User: What chemical problem does this site on the lipocalin family protein from Elizabethkingia anophelis pose for a nanobody?

Target: MTGTWKIVKTEIVSGKDKQKVLETKIPNDCEKKSTFEYTADGKYNILQYDYFNGACNIDEQSSISYTYNSTTKKLTIKYSEAEVYEANVEQLTKNKLQALGEYDGDYDKDGTKDYERIYLER

Starting nanobody: QVQLVESGGGLVQPGGSLRLSCAASGSNVFFLRMGWYRQAPGEQRESVASMRRFGGTNYADSVKGRFTISRDNAKNTVALQMNSLKPEDTAVYYCHARRGRGPTKRDYWGQGTQVTVSS

Modelled complex:
């Protein structure tokens, strides 16, 4: 898992079955500059870009803690004791990382929160 | 789910000051990218100020030096201090929060508060 990754696409996936793709989203030219680094000492380094009034600016720059359990495939990103993001790692190779995490929304309005599937490459 | 409620809008004379406040719930403002947007009648919504997760700010050129975004993590609020107001600043002002990463990041909006700068 350690290394510097870029998001190549994301999907919104139905919360009912965790399989039905509701929408696929591709990073814009500014978002493509973003990097997400996992370090051997347990740091998750985010450098995220997005547009601000038509100019490409840093949207987030942070270093926070993570853990990955390779047996359970659980990725945990700890923003604070009260704010934790969890994802299931579905694929991890030398150059591909695919993870399914909870999406804070009900995109298909079916009463169940949906998931986001994030595809990263290096 | 993040919820946002703005307050502090109103009518003010040119050259005056106003302070907008945004109360957040559902997440801590320190861990969100927060911002203020505005929309005048017949115009597109534009970014006024933003504050990145863990700090760092951006301002639209038209407000730089006059407006200041700040947050209070204990109260879970974000504020926009608006000084040297001009009639051109007249708009509905919206609090904005962003959660997540990449193209599936979520945007959350308040209902807006009217700011009118008029003599």
């Amino acid at each position: 898992m350690t290394g510097t990754w870029k998001i190549v696409k994301t999907e919104i996936v139905s919360g009912k079955d965790k399989q039905k793709v509701l929408e696929t989203k591709i990073p814009n030219d500014c978002e493509k500059k973003s990097t997400f680094e996992y370090t051997a000492d347990g740091k998750y380094n985010i450098l995220q870009y997005d547009y601000f009034n038509g100019a490409c600016n840093i949207d987030e720059q942070s270093s926070i803690s993570y853990t990955y359990n390779s047996t359970t495939k659980k990725l945990t990103i700890k923003y604070s004791e009260a704010e934790v993001y969890e994802a299931n790692v579905e694929q991890l190779t030398k150059n591909k990382l695919q993870a399914l995490g909870e999406y804070d929304g009900d995109y298909d309005k079916d009463g169940t929160k949906d998931y986001e599937r994030i595809y990263l490459e290096r | 789910q993040v919820q946002l409620v703005e307050s502090g809008g109103g009518l003010v004379q040119p050259g005056g000051s106003l302070r907008l406040s945004c109360a957040a719930s559902g997440s801590n403002v320190f861990f969100l990218r927060m911002g203020w947007y505005r929309q005048a009648p017949g115009e597109q919504r534009e970014s006024v100020a933003s504050m990145r997760r863990f700090g760092g700010t951006n301002y639209a050129d038209s407000v730089k030096g006059r407006f200041t975004i700040s947050r209070d993590n204990a109260k879970n609020t974000v504020a926009l201090q608006m000084n040297s107001l001009k009639p051109e600043d007249t708009a509905v002002y919206y609090c904005h929060a962003r959660r997540g990463r990449g193209p599936t990041k979520r945007d959350y909006w308040g209902q807006g508060t009217q700011v009118t700068v008029s003599s």

Expert: The site is mostly strands, with acidic side chains set among aromatic and aliphatic ones. A binder must cover nonpolar surface without leaving carboxylates stripped of water and unpartnered. All structures and binding outcomes here are computed, and none has been tested experimentally. Numbering is sequential along each chain rather than following an antibody scheme.

User: In the nanobody's CDR3, Lys105 forms salt bridges with target Glu31 and Asp50, while Arg106 lies against target Tyr103 and hydrogen-bonds to the Asp104 backbone. What do K105A and R106E do?

Expert: Predicted affinity is far lower than at the start, and no reliable pose emerges. Removing one positive charge and reversing another probably suits this acidic surface poorly.

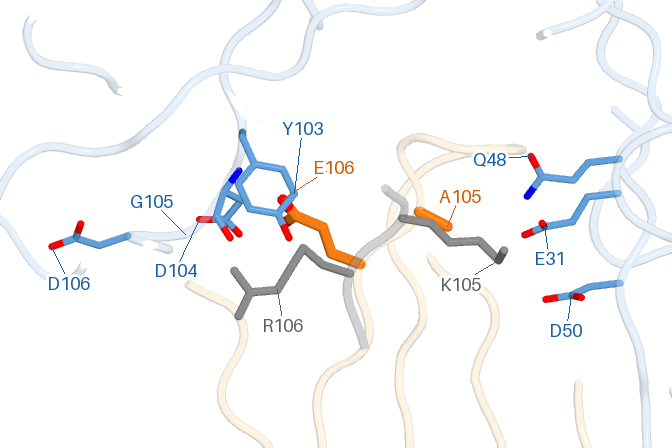
K105A and R106E laid onto the earlier pose near target Glu31, Asp50, Tyr103 and Asp104, with old side chains gray, new ones orange and target residues blue. Only one of the repeated predictions is pictured each time, with dashes for its possible hydrogen bonds; the text follows the consensus of the predictions, so the two can differ.

User: Suppose R106E is paired with R33T instead. Arg33, in CDR1, makes a salt bridge with target Asp59.

Expert: Predicted binding is again sharply reduced, with no trustworthy pose. Both mutants put a carboxylate near target Asp104, so repulsion is plausible, but each also removes a salt-bridging residue.

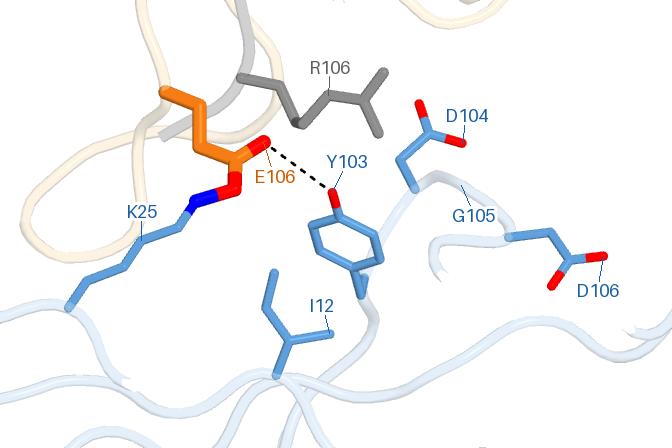
R106E near target Tyr103, Asp104 and Asp106.

User: What about S27I with F54L? Ser27 in CDR1 hydrogen-bonds to target Glu83, and Phe54 in CDR2 rests on target Ser62 and Ile64.

Expert: The predicted effect is strongly negative, and the pose is uncertain here too. Isoleucine lacks the hydroxyl and leucine offers less flat surface, so either loss could matter.

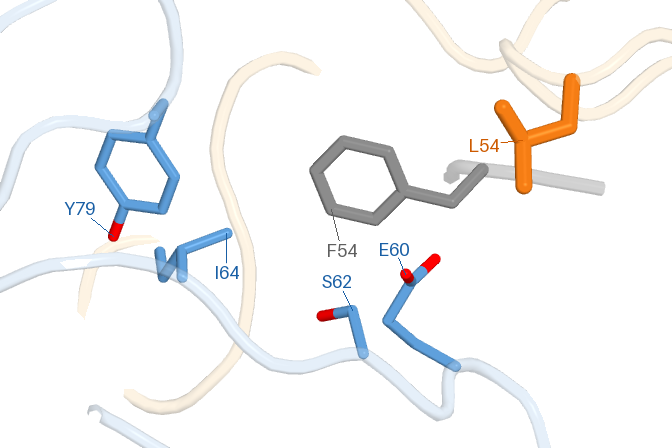
F54L near target Glu60, Ser62 and Ile64.

User: Phe31 in CDR1 touches target Ser80. Arg53 in CDR2 pairs with target Glu60 and leans on Tyr79. How do F31R and R53H fare?

Expert: They are predicted to diminish binding. Arg31 only grazes target Ala82 and Glu83, and His53 holds no steady contact. The pose shifts: binder Arg101 takes up Glu60, while Arg52 and Asn58 lose packing. Shorter, mostly neutral histidine probably cannot stand in for arginine, though Arg31 may contribute.

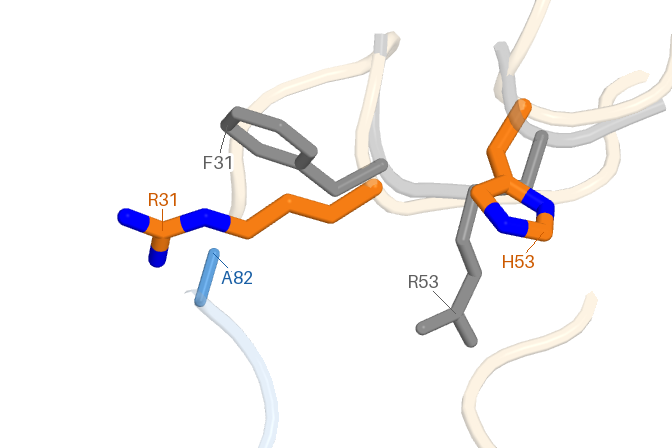
F31R and R53H with target Ala82, the old binder laid onto the new pose.

User: And S50I with G100L? Ser50 in CDR2 sits against target Phe52, and Gly100 in CDR3 just brushes target Gln48.

Expert: Predicted binding is improved, making this the best design so far. Ile50 keeps the Phe52 contact, and Leu100 reaches target Glu60. Added contact surface may explain the gain.

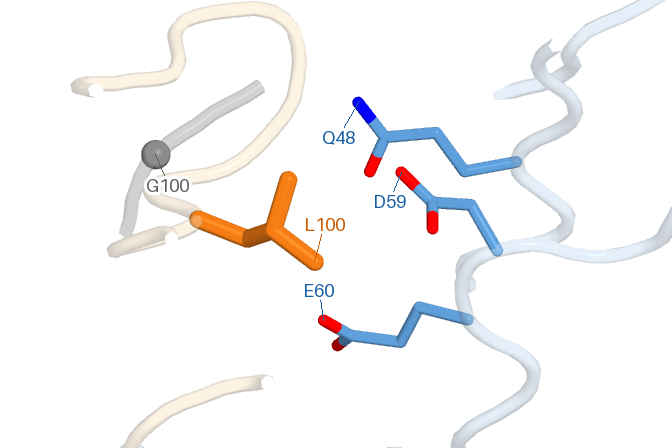
G100L near target Gln48, Asp59 and Glu60.

User: On that design, Arg52 in CDR2 lies along target Asp59, and Tyr108 in CDR3 hydrogen-bonds to target Asp104 and its backbone. What follows from R52T and Y108K?

Expert: Predicted affinity is much lower. Thr52 hardly reaches target Ile58 and Asp59, and Lys108 finds no lasting partner. The net charge is the same, which suggests that reach and placement matter beyond charge alone.

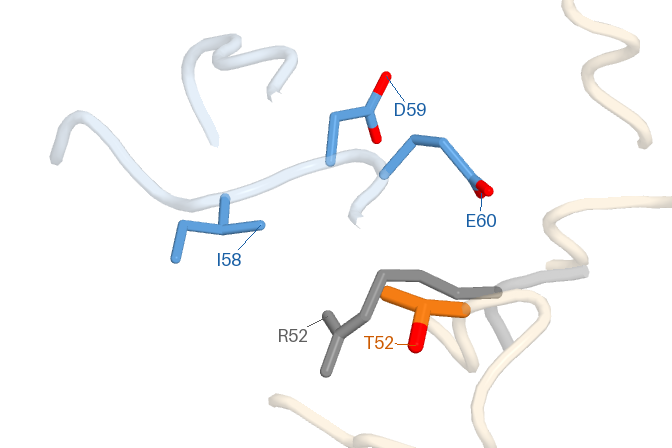
R52T near target Ile58, Asp59 and Glu60.

User: What if I50S and L100S replace the side chains touching target Phe52 and Glu60, respectively?

Expert: Predicted binding is essentially unchanged, so Ile50 and Leu100 stay. Ser50 still meets Phe52, and Ser100 hydrogen-bonds to Glu60. The earlier gain may therefore owe more to having a side chain at position 100 than to hydrophobicity.

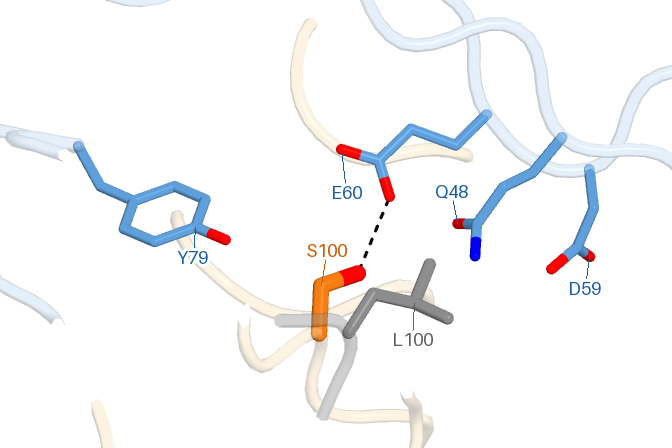
L100S near target Gln48, Glu60 and Tyr79.

User: Arg99 in CDR3 forms salt bridges with target Glu83 and Asp104, and Tyr108 also bonds to Asp104. What happens with R99D and Y108F?

Expert: The predicted effect is heavily negative. Neither new residue keeps a steady contact, and binder Arg101 and Thr104 lose packing too. Aspartate probably repels the acids that arginine paired with, while phenylalanine lacks tyrosine's hydrogen-bonding hydroxyl.

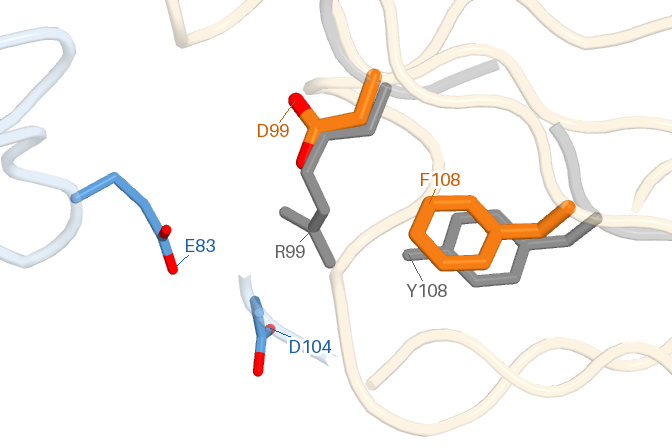
R99D and Y108F with target Glu83 and Asp104.

User: Consider F30Y and Y59V. Phe30 in CDR1 has no steady target contact, and Tyr59 in CDR2 only skims target Phe52.

Expert: This pair is predicted to boost binding and joins the best design so far. Tyr30 still holds no contact and Val59 still skims Phe52, though binder Lys105 gains a backbone hydrogen bond to target Lys25. The mutated residues' contacts do not explain the gain.

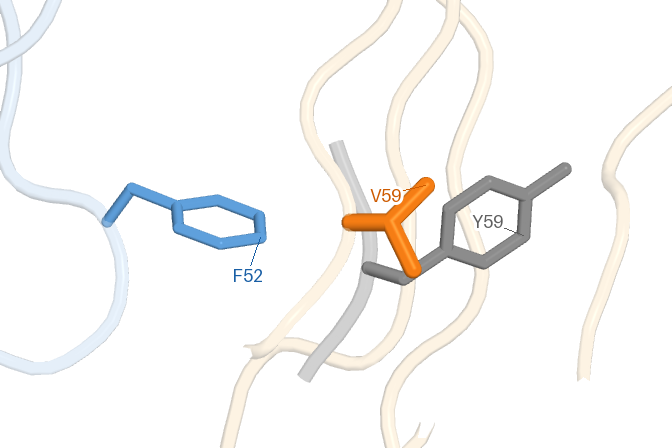
Y59V beside target Phe52.

User: Arg33 still pairs with target Asp59, and Pro103 in CDR3 now nestles among target Ile7, Phe36, Ile118 and Leu120. What about R33Y with P103G?

Expert: Predicted binding is greatly reduced. Tyr33 touches Asp59 without a salt bridge, Gly103 makes only glancing contacts, and binder Phe31, Arg52 and Phe54 each lose some packing. Proline probably fills that nonpolar patch and stiffens the loop, but its share cannot be separated from the lost charge.

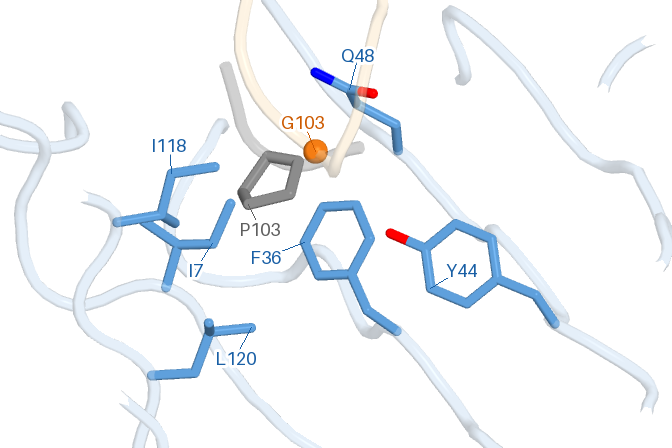
P103G near target Ile7, Phe36, Ile118 and Leu120.

User: In CDR2, Arg52 lies on target Ile58 and Asp59 and hydrogen-bonds to the Ile58 backbone, while Asn58 touches target Phe52. How do R52N and N58Y compare?

Expert: Predicted affinity is lower. Tyr58 meets target Phe52 and Asn57, but Asn52 scarcely reaches Asp59, and binder Ser47, Arg53 and Phe54 lose contacts. Like threonine, asparagine may be too short at position 52.

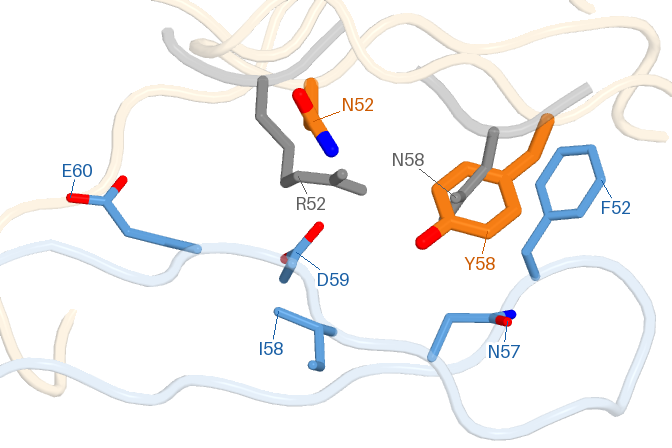
R52N and N58Y near target Phe52, Asn57, Ile58 and Asp59.

User: And F54I with N58D? Phe54 currently covers target Glu60 and Ser62, and Asn58 is against target Phe52.

Expert: The predicted effect is negative. Ile54 only brushes target Glu60 and Gln61, while Asp58 keeps Phe52. Binder Ser47 again loses its bond to target Asn53, and Arg53 leaves target Tyr79. The missing ring, the added negative charge or both could be responsible.

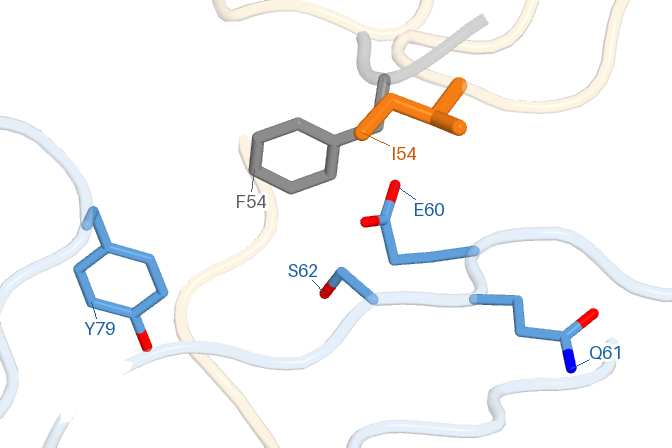
F54I near target Glu60, Gln61 and Ser62.

User: Met34 in CDR1 makes no steady target contact. Thr104 in CDR3 touches target Thr10, Glu116 and Ile118, with a hydrogen bond to Glu116. What do M34W and T104S do?

Expert: Predicted affinity is higher, and both are carried forward. Ser104 preserves the hydrogen bond with less packing, and Trp34 has no steady contact. Binder Phe54 gains target Ile64 and Arg101 gains target Tyr79, while Phe31 loses target Glu83. The loops may settle differently, but which mutation helps is unclear.

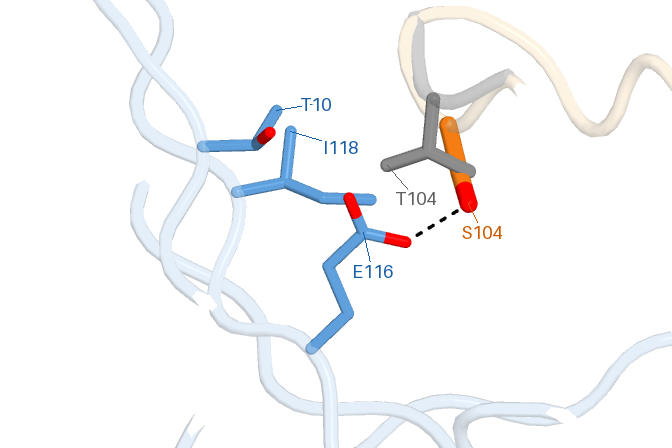
T104S near target Thr10, Glu116 and Ile118.

User: In CDR1, Asn28 grazes target Asp104 and Phe31 rests on target Ser80. What comes of N28R and F31Y?

Expert: Predicted binding is improved, giving a new best design so far. Arg28 has no fixed partner, and Tyr31 lightly touches target Ser80 and Glu83. Contacts rearrange around target Glu60: binder Arg53 and Phe54 gain backbone hydrogen bonds and Arg52 gains packing, while Arg53's salt bridge and Leu100's contact there disappear. Those bonds, or longer-range attraction from Arg28, may account for the gain.

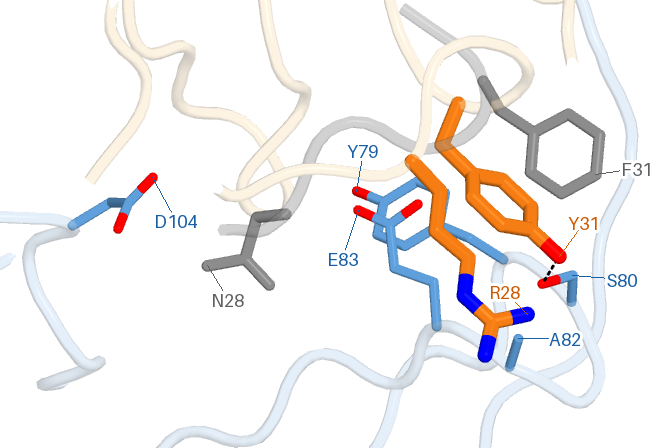
N28R and F31Y near target Ser80, Glu83 and Asp104.

User: Arg53 now pairs with target Glu83 and makes a backbone hydrogen bond to Glu60. Both it and Leu100 lean on target Tyr79. What about R53L with L100I?

Expert: They are predicted to diminish binding severely. Leu53 retains only the backbone bond, and Ile100 makes just faint contacts. Binder Arg28 and Arg101 take up Glu83, but Phe54 loses its bond to Glu60. As with histidine, losing arginine's reach and charge is a likely cost, although branched Ile100 may also fit poorly.

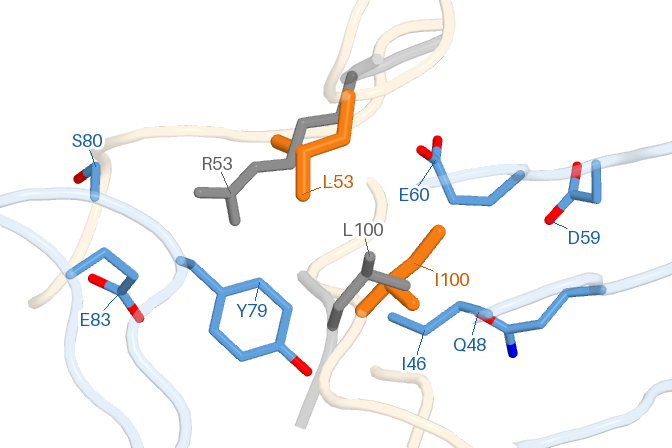
R53L and L100I near target Glu60, Tyr79 and Glu83.

User: Which design is best overall, and what does this target want?

Expert: The best carries N28R, F30Y, F31Y, M34W, S50I, Y59V, G100L and T104S. Its predicted affinity is far higher than at the start, and its interface is modelled with confidence.

Final nanobody: QVQLVESGGGLVQPGGSLRLSCAASGSRVYYLRWGWYRQAPGEQRESVAIMRRFGGTNVADSVKGRFTISRDNAKNTVALQMNSLKPEDTAVYYCHARRLRGPSKRDYWGQGTQVTVSS

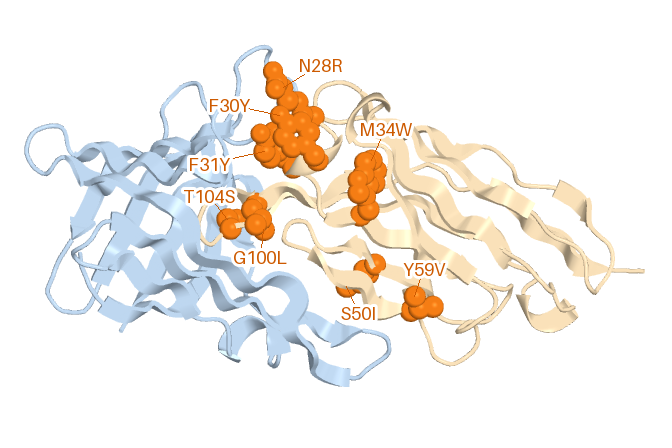
The whole final complex, with the target pale blue, the binder pale orange and side chains that differ from the start as orange spheres.

The predictions favor long, positive side chains placed against the target's acids: binder Arg33, Arg52 and Arg98 at Asp59, Arg98 and Lys105 at Asp50, Lys105 also at Glu31, Arg53 at Glu83, and Arg99 at Asp104. Binder Arg106 lies against target Tyr103.

They also favor rings on the nonpolar patches, with binder Pro103 on target Phe36, Ile118 and Leu120, and Phe54 by target Ile64. Hydroxyls suit binder Ser104, facing target Glu116, and Tyr108, facing target Asp104. Binder positions 50 and 100 appear more tolerant, accepting serine together in place of their aliphatic side chains.

The predictions argue against new acidic residues at the interface, shortening the contacting arginines, and removing the rings at positions 54 and 103. Since mutations come in pairs throughout, each single-position preference remains an inference.